The starting design was a 94-residue minibinder, modelled against a short-chain dehydrogenase with a helix, several strands and their loops at the interface.

Target sequence: MAFDVRAGGRTAVITGASSGIGAEYARRLAGLGWNLTLVARRAQRLDALEAGLRESAGVAVETLTADLAEPGDLARVAERVAADDVGLLVNNAGINGYGPFDEVDPGLLQRVLTINVTAPTVLARAALPGLLARGGAIVNVASLLAFAGAVPPDPLPHRATYAGTKGYLVTFTRTLAAELGPDSPVAVQVVCPGLTATEFHFTAGLEPVAAEEEQRGEHGMPAEDVVLASVSALDSGEVVCVPGLDDPAALAAWAAAEAGVRSASTATKAAPRYRGA

Starting design: SEEEMKEFPQYLAAYFSHDDDVEFFMDKDGNFFALLYDQDSKRAFVIAKDKKDGELKKADVKILSVDDETLTAKVTYNGKTYIIKMKLDPDKNY

This is the structural model for those sequences.
């Protein structure tokens, strides 16, 4: 039987849990009866979320302070996700790293790769044997920027490494899903949100523009909607979840084009267009 | 380009991430702006959609101050200067 995200009782481990989409996964899964292990770098923010969840949902909540870029901390989280009580892993932690590629601090590039790629990979590997034995799921939080490889960069922020890491999660999750097969007791999902809600603010030098919806509302999708879409996609067994995409035909077309590149590629010689005079 | 103004939030939203800190504002001339900040690289960007021609352009930005919860930036566009305060989430991206 397929994984049932609504049958709580086991533990969900959530990285990047102290705000945004991670905190919303915590709230939603607690409401579905999941006990929680909340992983984030700063314990103070975790403590407030923990107290609220215990009061409102009545589930067990554990906090685990860890910087996923630190090998010892990552090993501690890996040990935690391998435990028998764990039924769900949400790899949500991630960082950006804006800047022209020739100017970004190399140490930051390594942190981006470690947090966005190494950590979710290591944690998925650590969790998987237990999940296979008892059923469960792995959810990887990527981004719409996983699909941005041809997007002109200017005037947008330069962040080739970040976009690459989110592309990794999409390909990794799709490939792992295929390897596990349709009868696997383990579901894997990659969720690709875009801009998640922020509030318009008006600051000094400009008069506040009081446009009712766009200036007082939120821009982007509420974190609640991202998580609602992810949970719904787990119910339906969808591997790639794009919360804002109402017609799944776009994903099917994308997957078909990808397969077309492989099937059109010659196996024995460079294509004629590369073998000029 | 009133149609381009209506499309600006949708267009930019598809190129932003849940990991972005973004502040939107509009000046009295009807130019629309998106201010982005990355706490890890300590870099800011400002994208303007110009009312006159509907084109996306880069505006100048200088960080005046930043702490865990607030960035204050000076944005300059077409000779006009704006002081923008942006609320940050210190736990964002972790």
């Amino acid at each position: 039987m397929a994984f049932d995200v609504r049958a709580g009782g086991r533990t969900a481990v959530i990285t990047g849990a102290s705000s945004g989409i991670g905190a919303e996964y915590a709230r939603r899964l607690a409401g579905l009866g999941w006990n929680l292990t909340l992983v984030a770098r700063r314990a103070q923010r975790l403590d407030a979320l923990e107290a609220g969840l215990r009061e409102s949902a009545g589930v067990a909540v554990e906090t685990l302070t860890a910087d996923l870029a630190e090998p010892g901390d990552l090993a501690r989280v890996a040990e935690r996700v391998a435990a028998d009580d764990v039924g769900l892993l949400v790899n949500n932690a991630g960082i950006n790293g804006y800047g022209p590629f020739d100017e970004v601090d190399p140490g930051l590039l390594q942190r981006v790769l470690t947090i966005n790629v190494t950590a979710p990979t290591v944690l998925a590997r650590a969790a998987l044997p237990g999940l296979l034995a008892r059923g469960g799921a792995i959810v990887n939080v990527a981004s719409l920027l996983a699909f941005a490889g041809a997007v002109p960069p200017d005037p947008l922020p330069h962040r080739a490494t970040y976009a690459g890491t989110k592309g990794y999660l999409v390909t990794f999750t799709r490939t792992l899903a295929a390897e596990l097969g349709p009868d696997s007791p383990v579901a894997v999902q990659v969720v690709c949100p875009g801009l998640t809600a922020t509030e318009f603010h008006f600051t000094a030098g400009l008069e506040p523009v009081a446009a009712e919806e766009e200036q007082r509302g939120e821009h982007g999708m509420p974190a609640e909607d991202v998580v609602l879409a992810s949970v719904s996609a787990l119910d339906s067994g969808e591997v790639v979840c794009v919360p804002g995409l109402d017609d799944p035909a776009a994903l099917a077309a994308w997957a078909a084009a990808e397969a077309g590149v492989r099937s059109a590629s010659t196996a024995t010689k460079a294509a004629p267009r590369y073998r000029g005079a | 380009s009133e149609e381009e103004m209506k499309e600006f939030p949708q267009y930019l939203a598809a190129y932003f991430s849940h990991d972005d800190d973004v502040e939107f504002f509009m000046d009295k001339d009807g130019n629309f702006f998106a201010l982005l900040y990355d706490q890890d690289s300590k870099r800011a960007f400002v994208i303007a959609k110009d009312k006159k021609d509907g084109e996306l352009k880069k505006a100048d930005v200088k960080i005046l101050s930043v702490d865990d919860e607030t960035l204050t930036a000076k944005v300059t566009y077409n000779g006009k200067t704006y002081i923008i305060k942006m609320k940050l989430d210190p736990d964002k991206n972790y």

The binder's loop from F16 to D20 reached in among target residues I21, N96, Y162, K166 and G194. Its helix and first strand shared the target's L195, while its second and third strands covered the target's Y98. The binder's tail, D89 to Y94, lay beside target arginines R41, R42 and R45. All structures and changes in binding described here were computed, and none was confirmed by experiment.

## Candidate 1

The edits were E to M at position 23, R to K at 43, I to E at 83 and Y to N at 94. Predicted binding was essentially unchanged, and the starting design was retained. Binder position 23 lost a hydrogen bond to target H201, and position 43 its salt bridge to target E103. In the tail, asparagine gave up tyrosine's contact with target I95 but hydrogen-bonded to target S18, R41 and R42, so gains may have offset losses.

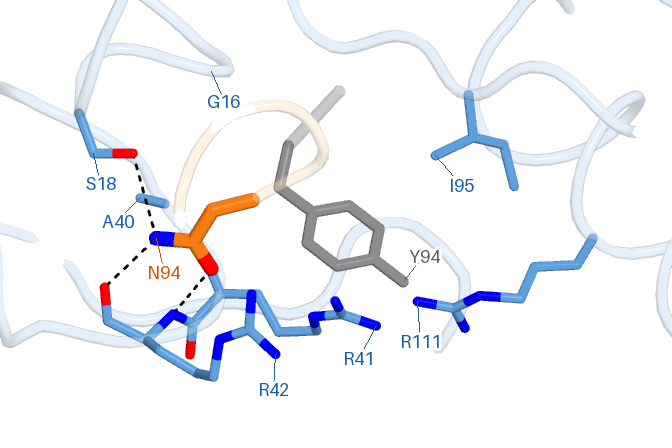
Y to N at position 94 near target S18, R41 and I95, with the old side chain gray, the new one orange and target residues blue. Each close-up shows one of several predicted models, with close polar atoms joined by dashes; only those that persist from model to model count as bonds in the text.

## Candidate 2

With D to E at position 20, N to V at 93 and Y to N at 94, this candidate was expected to be a weaker binder than the start. The longer acid at binder position 20 kept its charge but lost the salt bridge to target R159 and the hydrogen bond to target N96, suggesting that reach mattered. Binder V93 also lacked its predecessor's backbone bond to target G94.

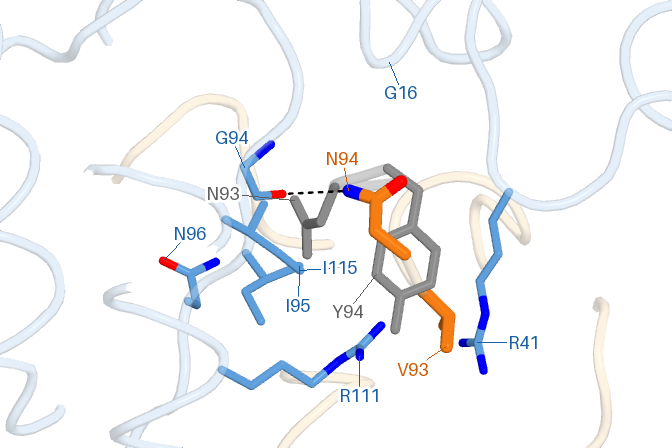
Y to N at position 94 and N to V at 93, beside target R41, G94 and I95.

## Candidate 3

Changing A to M at position 13, D to N at 19 and Q to R at 39 gave what was expected to be a stronger binder, which became the best design so far. From the helix, binder M13 still touched target L195 and now reached G220, plausibly filling space that alanine left open. Binder N19 retained a hydrogen bond to target Y162 but forfeited the salt bridge to K166. Binder R39 made no lasting contact.

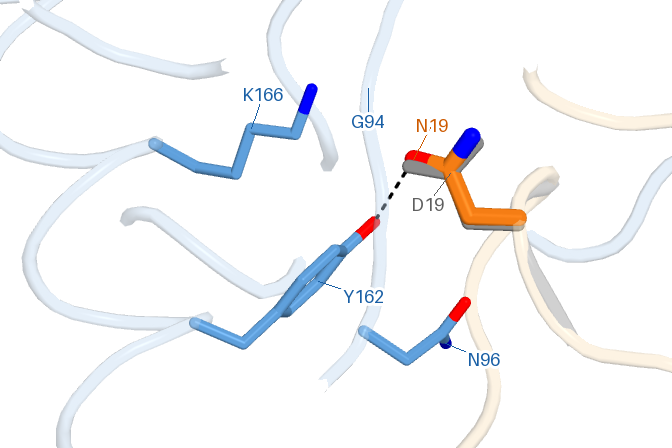
D to N at position 19, among target G94, N96, Y162 and K166.

## Candidate 4

This candidate combined P to M at position 9, A to P at 14, D to N at 40 and T to E at 81. It was expected to bind more strongly than candidate 3, and its edits were carried forward. Binder N40 stayed against target I95 and L108, hydrogen-bonding to the side chain of N96 instead of its backbone. Binder M9 kept proline's contact with target H219, and binder M13 gained a backbone bond to target L195. Relocating the proline may have adjusted the helix, although no edit was tested alone.

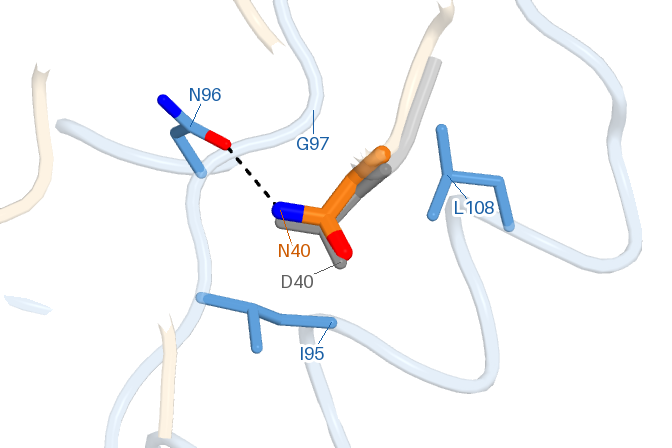
D to N at position 40, with target I95, N96 and L108.

## Candidate 5

The edits Y to W at position 15, D to S at 38 and R to K at 43 were expected to make a much weaker binder than candidate 4. Tryptophan added contacts with target P152 and P153, but binder S38 lost aspartate's hydrogen bonds to the backbone of target G97 and Y98, and binder K43 only grazed target E103. These losses, with those of backbone bonds to target L195, probably outweighed the larger ring's packing.

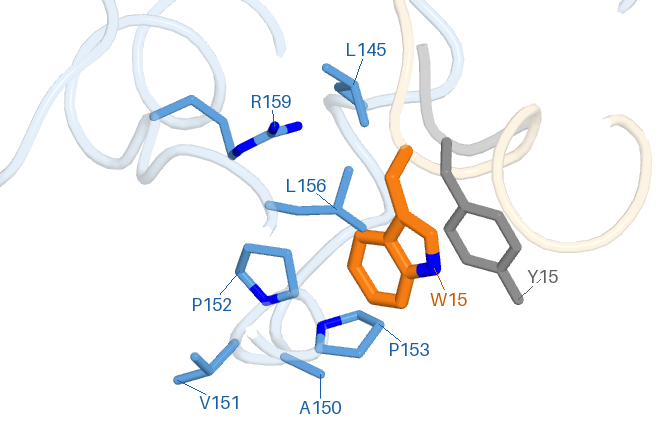
Y to W at position 15, next to target V151, P152, P153 and L156.

## Candidate 6

Next came L to F at position 36, R to F at 43 and I to L at 83, with far weaker binding expected than for candidate 4. Binder F36 scarcely met target Y98, against which leucine had rested, so the ring may have fitted poorly. Binder F43 spread over target G99, P100, E103 and V104 but could not form a salt bridge. Backbone bonds to target L195 again disappeared.

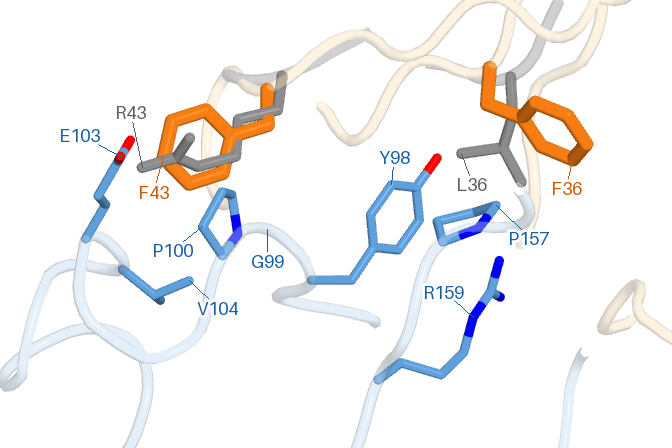
R to F at position 43 and L to F at 36, near target Y98, P100 and E103.

## Candidate 7

Carrying N to Q at position 19, E to M at 23 and I to M at 84, this design was expected to be a stronger binder than candidate 4 and replaced it as the best design so far. Binder Q19 kept hydrogen bonds to target G94 and Y162 and added bonds to N92 and K166, presumably because its extra methylene carried the amide farther into this polar site. Binder M23 lay against target E199 and H201, while binder E2, M5 and K6 gained contact with target F200. Binder M84 had no steady partner. The edits' separate contributions remained unresolved.

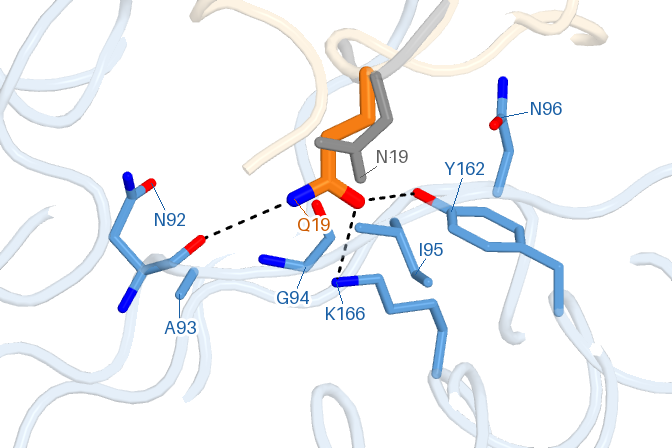
N to Q at position 19, among target N92, G94, Y162 and K166.

## Candidate 8

The edits were F to V at position 16, D to V at 20, P to Y at 90 and N to E at 93. A much weaker binder than candidate 7 was expected. Binder E93 formed salt bridges with target R41 and R42 but let go of target N96. Binder V20 could not reproduce aspartate's hydrogen bonds to target N96 and Y98, and binder V16 lost the backbone bond to target L195. The new charge pairs apparently did not compensate.

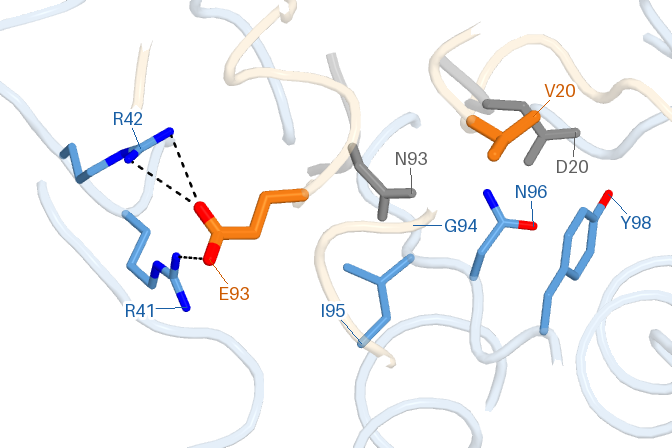
N to E at position 93 and D to V at 20, with target R41, R42, N96 and Y98.

## Candidate 9

Changing K to Y at position 6, K to Y at 58 and P to Q at 90 was expected to weaken binding relative to candidate 7. Binder Y6 touched target F200 and H219, as lysine had, and binder Y58 settled against target P155. Binder position 90 exchanged packing against target R45 for a hydrogen bond to R42. These local changes did not clearly explain the result, though binder E81 also lost its backbone bond to target L206.

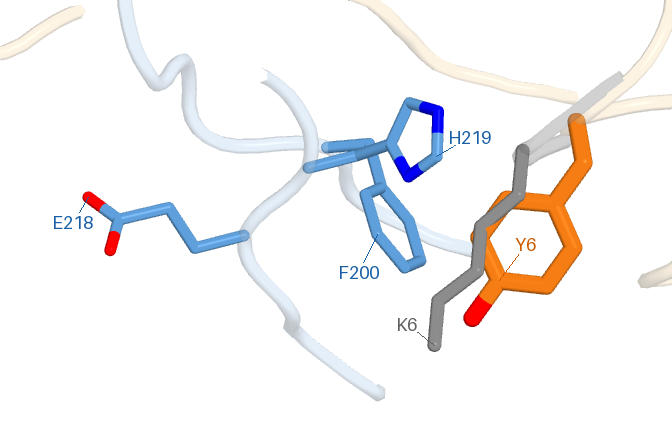
K to Y at position 6, beside target F200, E218 and H219.

## Candidate 10

With S to M at position 17, F to N at 24, Y to N at 82 and Y to V at 94, the design was expected to be a far weaker binder than candidate 7. There, binder Y94 had nestled among target residues including L68, A93, I95 and I115; valine made only a backbone bond to target R41. Binder N24 no longer covered target L195, and binder M17 lost serine's hydrogen bond to target Y162. Removing so much aromatic surface probably contributed.

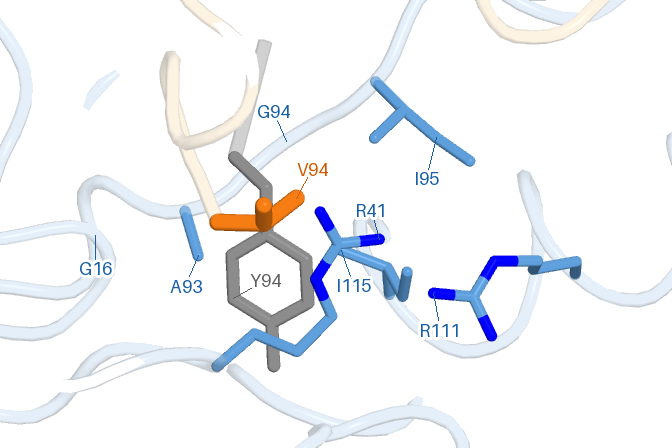
Y to V at position 94, near target R41, A93, I95 and I115.

## Candidate 11

This candidate introduced H to L at position 18, D to E at 27 and D to E at 38, and was expected to bind much more weakly than candidate 7. Binder L18 preserved histidine's contacts with target I21, P193 and G194, binder E38 preserved aspartate's, and binder E27 made no steady contact. The edited sites thus offered little explanation, but the binder's N-terminal region lost contact with target F200, possibly reflecting a wider shift.

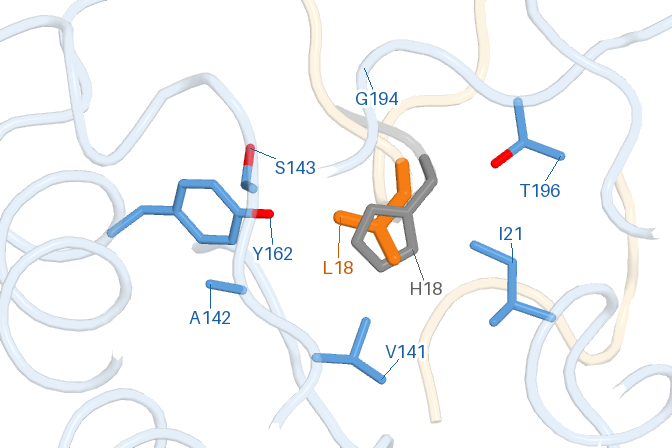
H to L at position 18, among target I21, S143 and G194.

## Candidate 12

Together, E to L at position 2, S to H at 17, M to T at 23 and N to L at 93 were expected to yield a weaker binder than candidate 7. Binder L2 and T23 kept their predecessors' partners, and binder H17 added a hydrogen bond to target Y98. However, binder L93 lost the bonds to target N96, and binder Q19 those to target N92 and K166, perhaps because the nearby histidine crowded the loop.

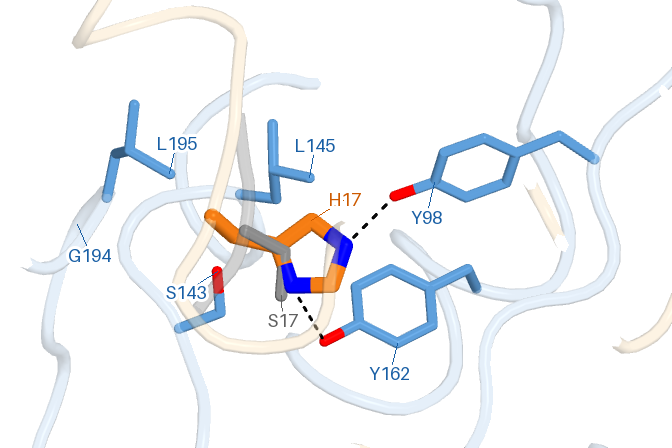
S to H at position 17, with target Y98, S143 and Y162.

## Candidate 13

The edits were M to S at position 13, F to V at 16, F to N at 25 and L to R at 56, and the expected binding fell below that of candidate 7. Binder S13 and V16 both lost backbone bonds to target L195, and the serine did not reach target H219 or G220. New hydrogen bonds from binder N25 to target T203 seemed insufficient in exchange. Binder R56 maintained contact with target P155.

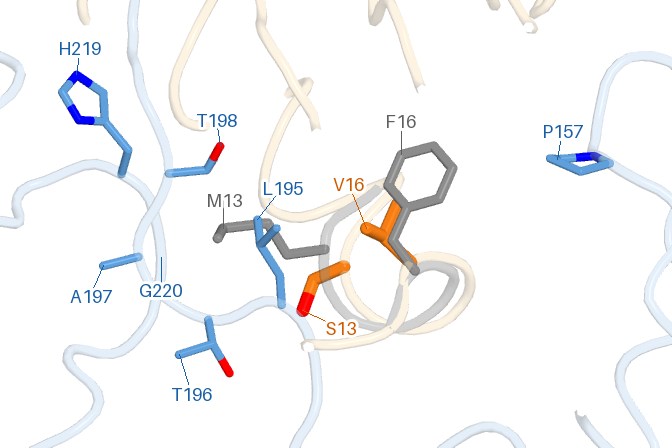
M to S at position 13 and F to V at 16, near target L195, H219 and G220.

## Candidate 14

After D to S at position 20, M to R at 26 and E to H at 81, a weaker binder than candidate 7 was expected. Binder S20 only brushed target N96 and Y98, apparently too short to bond with them. Binder R26 lost a backbone bond to target T203, and binder H81 one to target L206, suggesting a looser hold along that stretch.

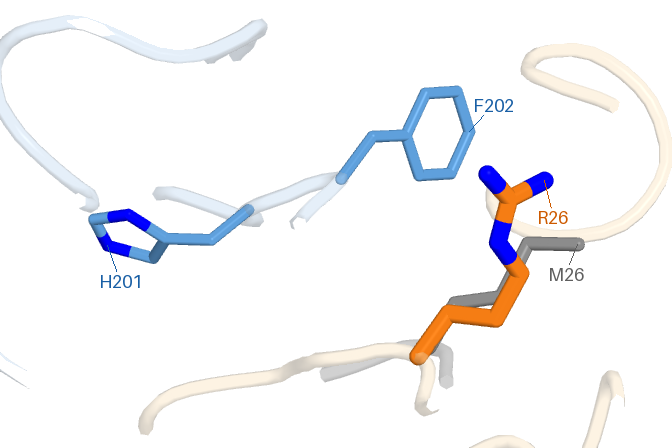
M to R at position 26, beside target H201 and F202.

## Candidate 15

This design carried S to K at position 41, F to L at 45, E to P at 81 and D to A at 89. It was expected to be a much weaker binder than candidate 7. Binder K41 no longer rested on target G97, nor binder L45 on target Y98, and binder A89 lost the hydrogen bond to target S19. The backbone bond to target L206 also vanished, possibly because proline has no amide hydrogen to donate.

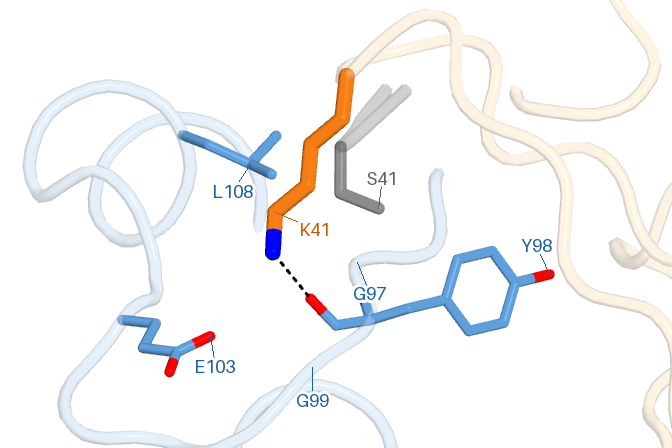
S to K at position 41, with target G97, Y98 and E103.

## What the predictions favored

Candidate 7 was the best design overall and was expected to be a far stronger binder than the start. It accumulated the edits of candidates 3, 4 and 7, giving binder residues M9, M13, P14, Q19, M23, R39, N40, E81 and M84.

Final design: SEEEMKEFMQYLMPYFSHQDDVMFFMDKDGNFFALLYDRNSKRAFVIAKDKKDGELKKADVKILSVDDETLTAKVTYNGKEYIMKMKLDPDKNY

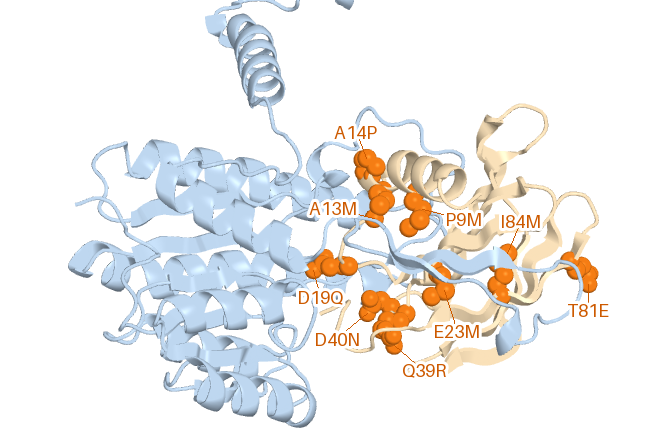
The final complex, with the target pale blue, the binder pale orange and side chains that differ from the start as orange spheres.

Because edits always came in groups, preferences at single positions remained inferences. In the binder's central loop, the predictions favored polar side chains of particular lengths: serine at 17 beside target Y162, glutamine at 19 reaching target N92 and K166, and aspartate at 20 bridging target N96 and Y98. Binder D38, N40 and N93 supplied further hydrogen bonds to that target loop.

Around this polar center, they favored sizeable hydrophobic residues: binder M13, F16 and F24 on target L195, binder M9 on target F200 and H219, and binder L36 and F45 on target Y98. Backbone pairing with target L195 and the stretch from E199 to L206 accompanied this packing. Binder R43 paired with target E103 and binder Y94 packed extensively, although lysine and asparagine, respectively, had been tolerated together in the starting design.

The predictions argued against shrinking the residues around target L195, enlarging binder S17, or replacing binder H18, D20, D38 or N93. Even edits that conserved charge, or added packing or salt bridges, appeared in candidates expected to bind more weakly when established contacts were lost.